Student: The target is an HNH endonuclease, possibly a single domain of it: MTDALFEIPDSERVPAAPAEQLTRGQRRQRLVDARIAASTHPLGYLPLHPQAAHGRDGDGLRCGSCRWRVTIRHHDRTYPKCHYPDHLGRHPRDTACESSDVRAWWPACHDHEEDPT

The starting nanobody, numbered sequentially like the target, is: QWQLVESGGGLVQAGGSLRLSCTASGFTLDDYADGWYRQTAGNEREWVAMIETDGDTTYADSVKGRFTISRDNAKNTVYLQMNSLKPEDTAVYYCATDLLTRGGRRSWGQGTPVTVSS

All structures and binding effects here are computed predictions, not laboratory measurements.

What happens in the first round, with serine in place of the binder's Thr58 and phenylalanine in place of Asp98?

Tutor: Predicted affinity is lower, so the starting design remains our template, the best so far. There, Thr58 in CDR2 rests against target Trp105, while Asp98 in CDR3 forms a salt bridge with target Arg69 and a hydrogen bond with target Thr71. A phenyl ring can make neither bond, a plausible cost, but the variant has no reliable pose and either change could be responsible.

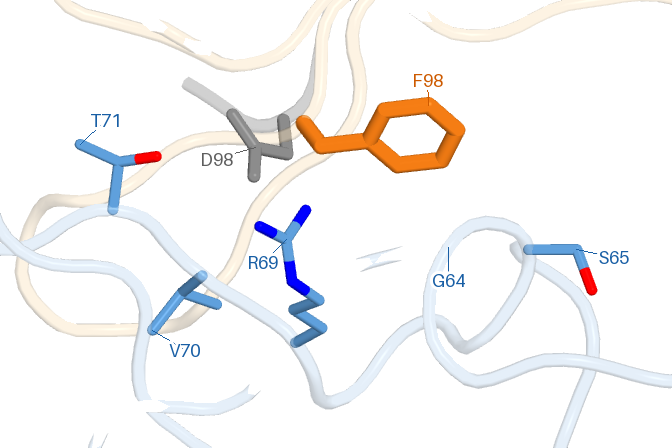
Phenylalanine (orange) in place of binder Asp98 (gray), with target residues including Arg69, Val70 and Thr71 in blue. Only one of the repeated predictions is pictured each time, with dashes for its possible hydrogen bonds; some don't hold up in repeat predictions, and the text doesn't count them.

Student: What about proline in place of Leu100?

Tutor: Predicted affinity is about the same, and the template keeps leucine. This CDR3 position trades packing on target Val70 for its strand neighbor Thr71. Elsewhere, binder Arg45 reaches target Thr117 while other contacts slip, so gains and losses may cancel.

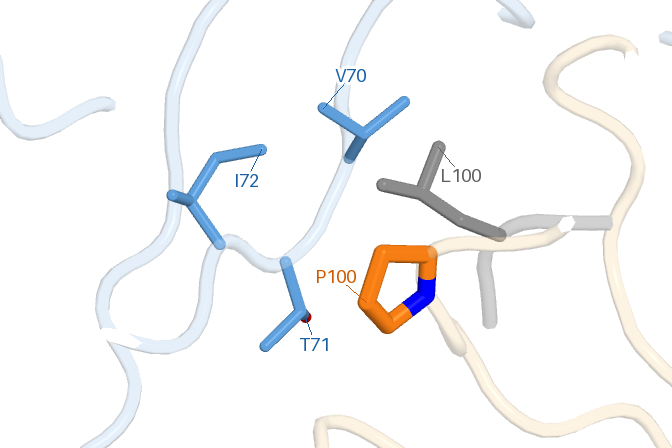
Proline in place of binder Leu100, with target Val70, Thr71 and Ile72.

Student: And glutamine in place of both Asp31 and Asp56?

Tutor: That is expected to reduce affinity, so both aspartates stay. Binder Asp31 pairs with target Arg73, and binder Asp56 with target Arg56 and Arg103. Glutamine is polar but uncharged, so lost salt bridges are a likely cause, though the model cannot place this variant with confidence.

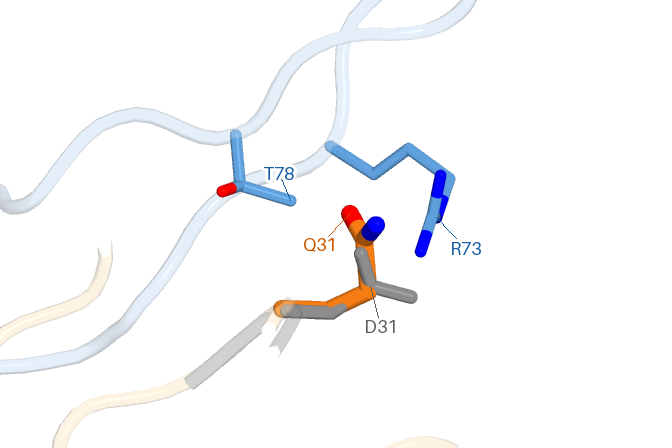
Glutamine in place of binder Asp31, with target Arg73 and Thr78.

Student: How does phenylalanine in place of Met50 fare, with tyrosine in place of Arg105?

Tutor: It makes a poorer predicted binder and is set aside. Binder Met50 fits against target Gly64 and Ala104, whereas binder Arg105 only grazes target Pro116. A rigid ring might not fit where flexible methionine does, but the pose is uncertain and this round cannot separate the changes.

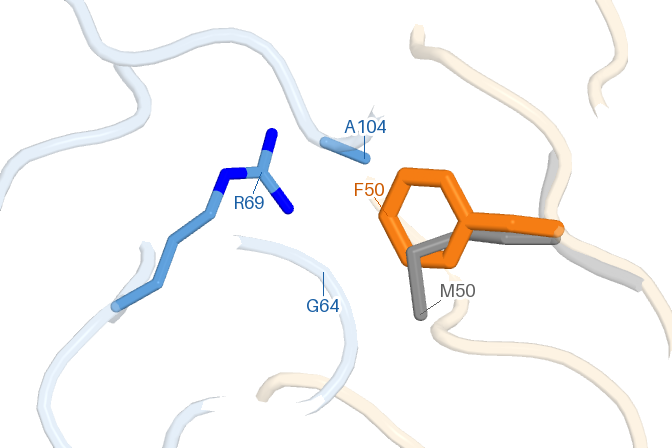
Phenylalanine in place of binder Met50, with target Gly64, Arg69 and Ala104.

Student: What does glutamate in place of Asp56 do?

Tutor: It is predicted to weaken binding, so aspartate remains. The charge is preserved, yet no dependable pose emerges. I infer that side-chain length matters beside target Arg56 and Arg103, since glutamate is one carbon longer.

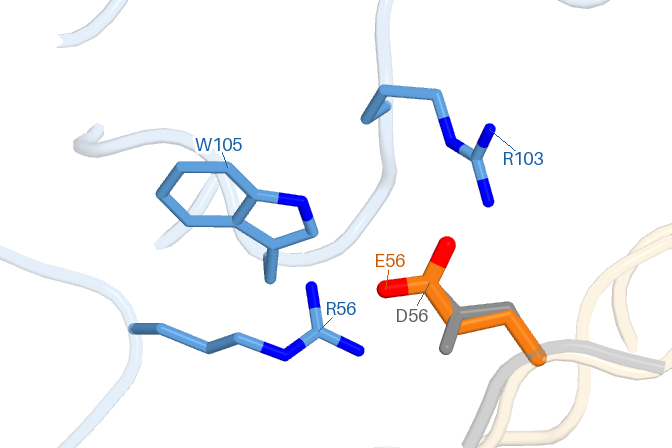
Glutamate in place of binder Asp56, with target Arg56, Arg103 and Trp105.

Student: And leucine in place of Arg106?

Tutor: By the model, that variant is less likely to bind, and it is dropped. Arg106 in CDR3 lies against target Asp115 and forms a salt bridge with it. Where leucine would sit is unclear, but it cannot pair with an acid, which probably explains the loss.

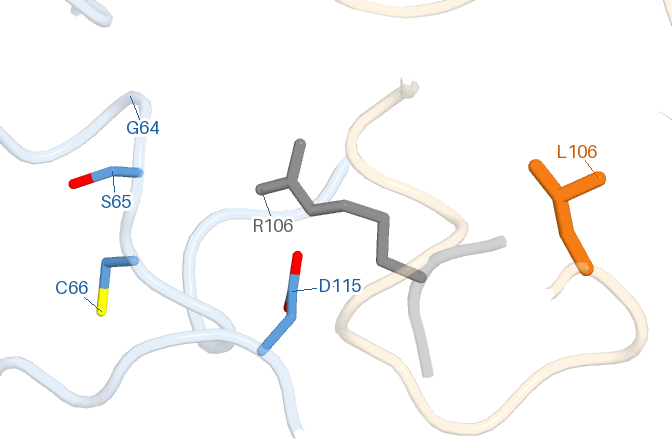
Leucine in place of binder Arg106, with target Gly64, Ser65, Cys66 and Asp115.

Student: What comes of tryptophan in place of Tyr59 and phenylalanine in place of Leu100?

Tutor: Predicted affinity is higher, and both enter the template. Binder Tyr59 has no steady contact, and tryptophan only brushes target Arg56 and Arg62. Phenylalanine meets target Val70, as leucine does. Other contacts shift: binder Trp47 moves from target Arg62 to Gly64, and binder Thr58 gains target Ala104. Nothing here clearly explains the gain or credits one change.

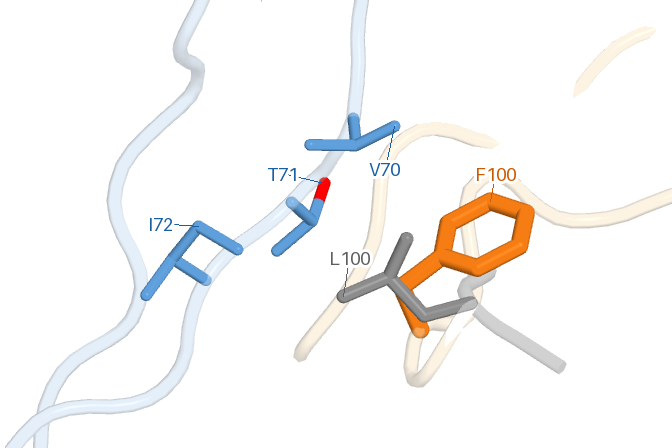
Phenylalanine in place of binder Leu100, with target Val70, Thr71 and Ile72.

Student: What about tyrosine in place of Arg105 on its own?

Tutor: It is expected to enhance affinity and is carried forward. In the template this CDR3 arginine has no stable partner, whereas tyrosine settles against target Val70, a nonpolar side chain that should suit an aromatic ring. Binder Trp47 also gains a hydrogen bond to the backbone of target Gly64. This suggests Phe50 is the liability in the earlier pair, although the templates differ.

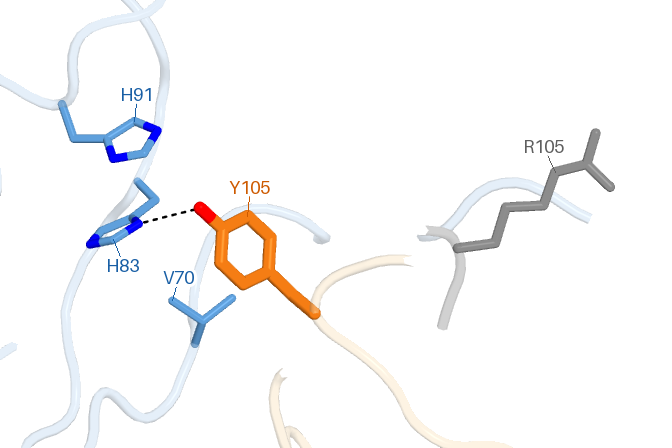
Tyrosine in place of binder Arg105, with target Val70, His83 and His91.

Student: Next, tyrosine in place of Asp54 and leucine in place of Asp56?

Tutor: Predicted affinity is far lower, and neither is kept. Both aspartates form salt bridges with target Arg103, and binder Asp56 also reaches target Arg56. The variant has no trustworthy pose. Bulkier, uncharged residues probably suit these basic loops badly, and the earlier rounds make position 56 a particular suspect.

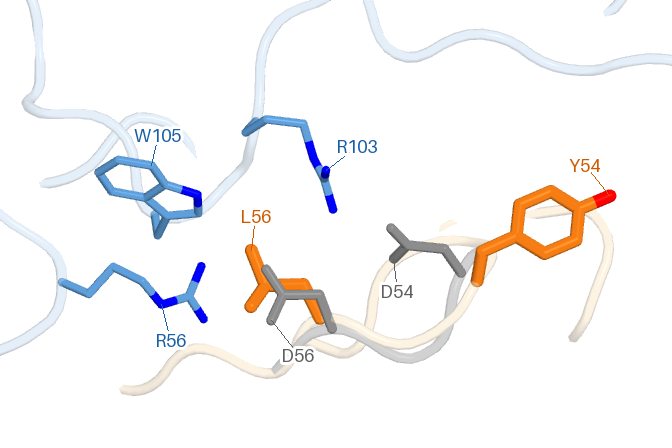
Tyrosine and leucine in place of binder Asp54 and Asp56, with target Arg56, Arg103 and Trp105.

Student: And glutamate in place of Ala33?

Tutor: That gives a much poorer predicted binder, so alanine stays. This small CDR1 residue lightly touches target Arg69 and Thr71. An acid near arginine sounds attractive, but the model finds no convincing arrangement. There may be too little room, or repulsion from binder Asp98.

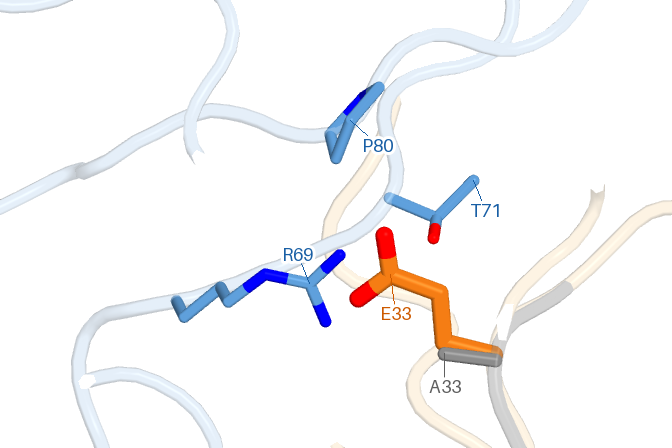
Glutamate in place of binder Ala33, with target Arg69, Thr71 and Pro80.

Student: How about serine in place of Asp30 and proline in place of Phe100?

Tutor: Together they are predicted to strengthen binding, giving a new template. Position 30 has no steady contact before or after. Phe100 by now has none either, while proline nestles against target Val70. Binder Asp98 regains its salt bridge with target Arg69 and adds a backbone-to-backbone hydrogen bond with target Thr71, and binder Tyr105 hydrogen bonds to target His91. Proline may steady CDR3, but it is neutral in the earlier round, so any benefit would depend on context, and Ser30 may contribute.

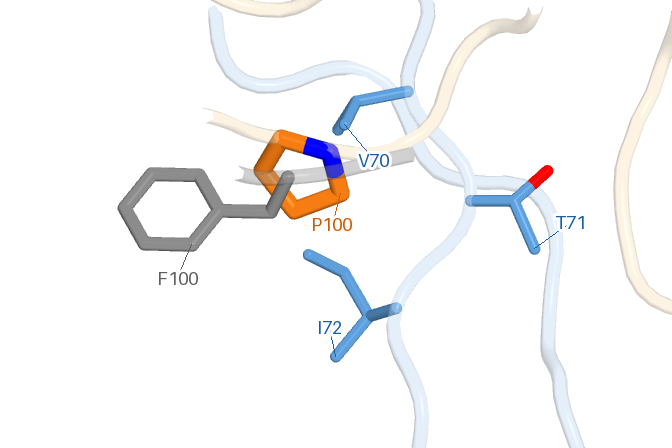
Proline in place of binder Phe100, with target Val70, Thr71 and Ile72.

Student: What happens with methionine in place of Glu52?

Tutor: It is expected to reduce affinity sharply, so the template stands. Glu52 in CDR2 forms a salt bridge with target Arg103 and a hydrogen bond to the backbone of target Ala104. With methionine the nanobody docks differently, that residue lying against target Gln26 and Gln29. The carboxylate therefore seems to anchor the original pose.

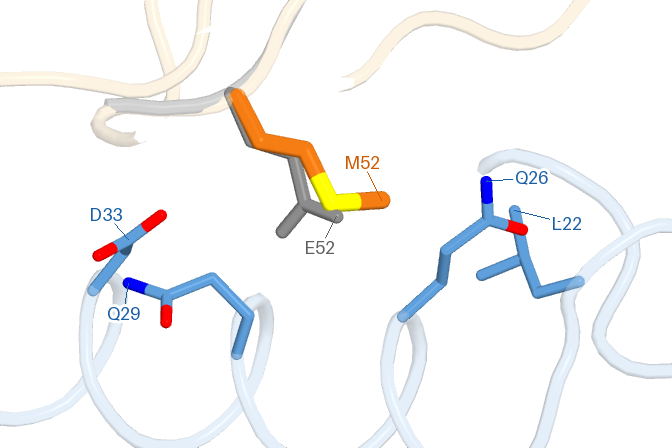
Methionine in place of binder Glu52, with target Leu22, Gln26, Gln29 and Asp33.

Student: And serine in place of Thr58, with leucine in place of Asp98?

Tutor: The design is far less likely to bind, by the model, and is discarded. Serine keeps contact with target Trp105 but loses Ala104. Leucine retains packing and backbone bonds along the target strand, but lacks aspartate's salt bridge to Arg69 and side-chain hydrogen bonds to Thr71. Binder Glu52 also loses its salt bridge with target Arg103. Packing apparently cannot replace these polar contacts, though both changes may matter.

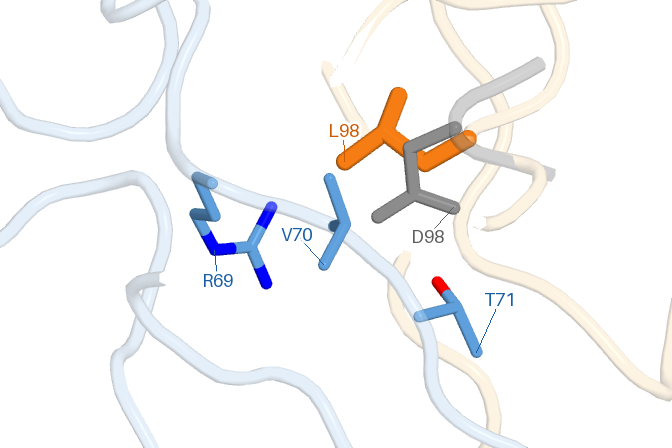
Leucine in place of binder Asp98, with target Arg69, Val70 and Thr71.

Student: What of aspartate in place of Tyr32 and lysine in place of Tyr105?

Tutor: They are predicted to weaken binding greatly, so both tyrosines remain. Binder Tyr32 leans on target Thr71, while binder Tyr105 now covers target Trp68, Val70 and His83 and bonds to His91. The variant cannot be placed reliably, but charged side chains presumably make poor substitutes for those broad rings.

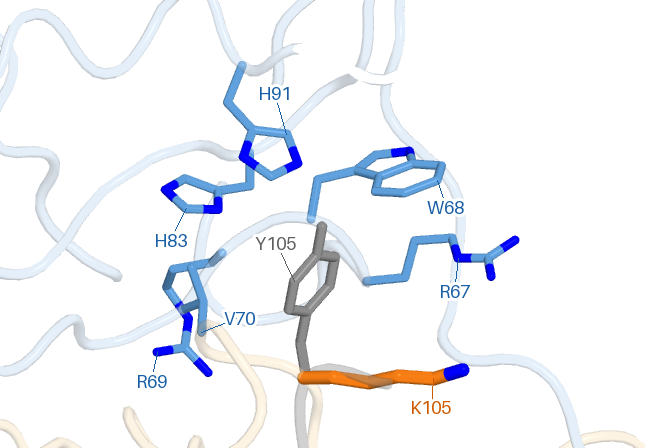
Lysine in place of binder Tyr105, with target Trp68, Val70, His83 and His91.

Student: How does asparagine in place of Asp54 compare?

Tutor: Predicted affinity is essentially unchanged, and the template keeps aspartate. Its salt bridge with target Arg103 fades to a glancing contact. Binder Asp56 also loses its bridge to that arginine, and binder Thr57 its backbone bond to target Arg56. The charge at 54 thus appears dispensable, perhaps because binder Glu52 still engages target Arg103.

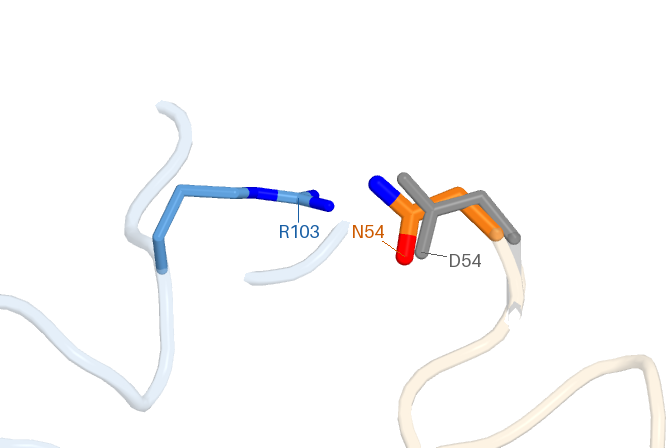
Asparagine in place of binder Asp54, with target Arg103.

Student: What about tyrosine in place of Ala33 and tryptophan in place of Asp98?

Tutor: Predicted affinity is much lower, and the pair is rejected. Binder Ala33 sits just by target Arg69 and Thr71, the residues binder Asp98 bonds to. Large rings would remove aspartate's side-chain bonds and may crowd that strand, though there is no credible pose to confirm it.

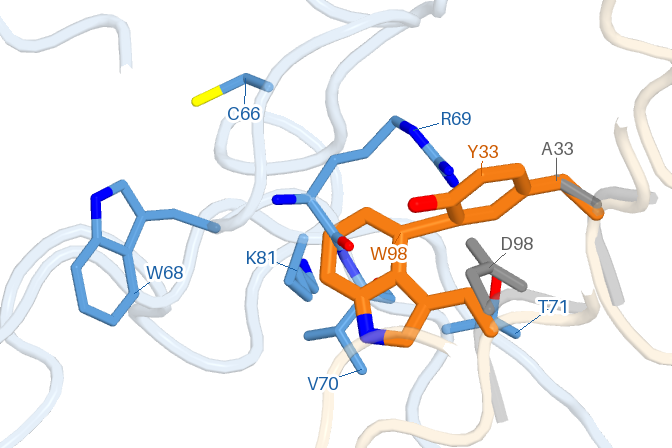
Tyrosine and tryptophan in place of binder Ala33 and Asp98, with target Trp68, Arg69, Val70 and Thr71.

Student: And isoleucine in place of Tyr32, with leucine in place of Tyr105?

Tutor: This is a far poorer predicted binder, leaving the template as it is. The model settles on no firm pose. Branched side chains lack the flat faces the tyrosines present to target Thr71 and the patch around target Trp68, and leucine has no hydroxyl for target His91. Hydrophobicity alone seems insufficient in at least one of these positions.

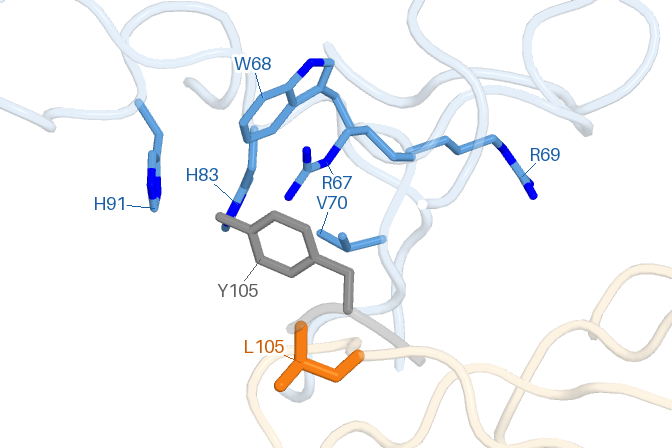
Leucine in place of binder Tyr105, with target Trp68, Val70, His83 and His91.

Student: Which design ranks best overall?

Tutor: The one carrying Ser30, Trp59, Pro100 and Tyr105, whose predicted affinity is far higher than the starting design's and whose interface is modelled with confidence: QWQLVESGGGLVQAGGSLRLSCTASGFTLSDYADGWYRQTAGNEREWVAMIETDGDTTWADSVKGRFTISRDNAKNTVYLQMNSLKPEDTAVYYCATDLPTRGGYRSWGQGTPVTVSS

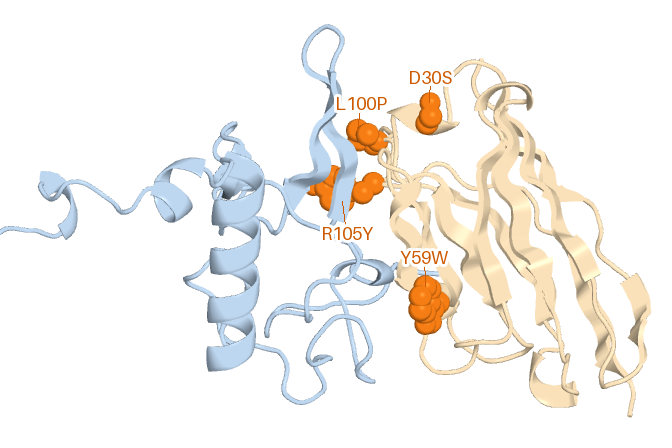
The whole final complex, with the target pale blue, the binder pale orange and side chains that differ from the start as orange spheres.

Student: So what does this target want from a binder?

Tutor: The predictions favor well-placed acids facing its arginines: binder Glu52 at target Arg103, a short aspartate at 56 by target Arg56, and binder Asp98 at target Arg69 and Thr71, though that last case rests on paired changes. They also favor binder Arg106 opposite target Asp115, and binder Tyr105 over target Trp68, Val70 and His83, with a hydrogen bond to His91.

With less certainty, they support tyrosine at binder position 32, flexible methionine at 50 and, in this setting, proline at 100. Position 54 tolerates neutral asparagine. They argue against enlarging binder Ala33, lengthening Asp56, trading the key charges for hydrophobic residues, or replacing both contact tyrosines with charged or aliphatic side chains.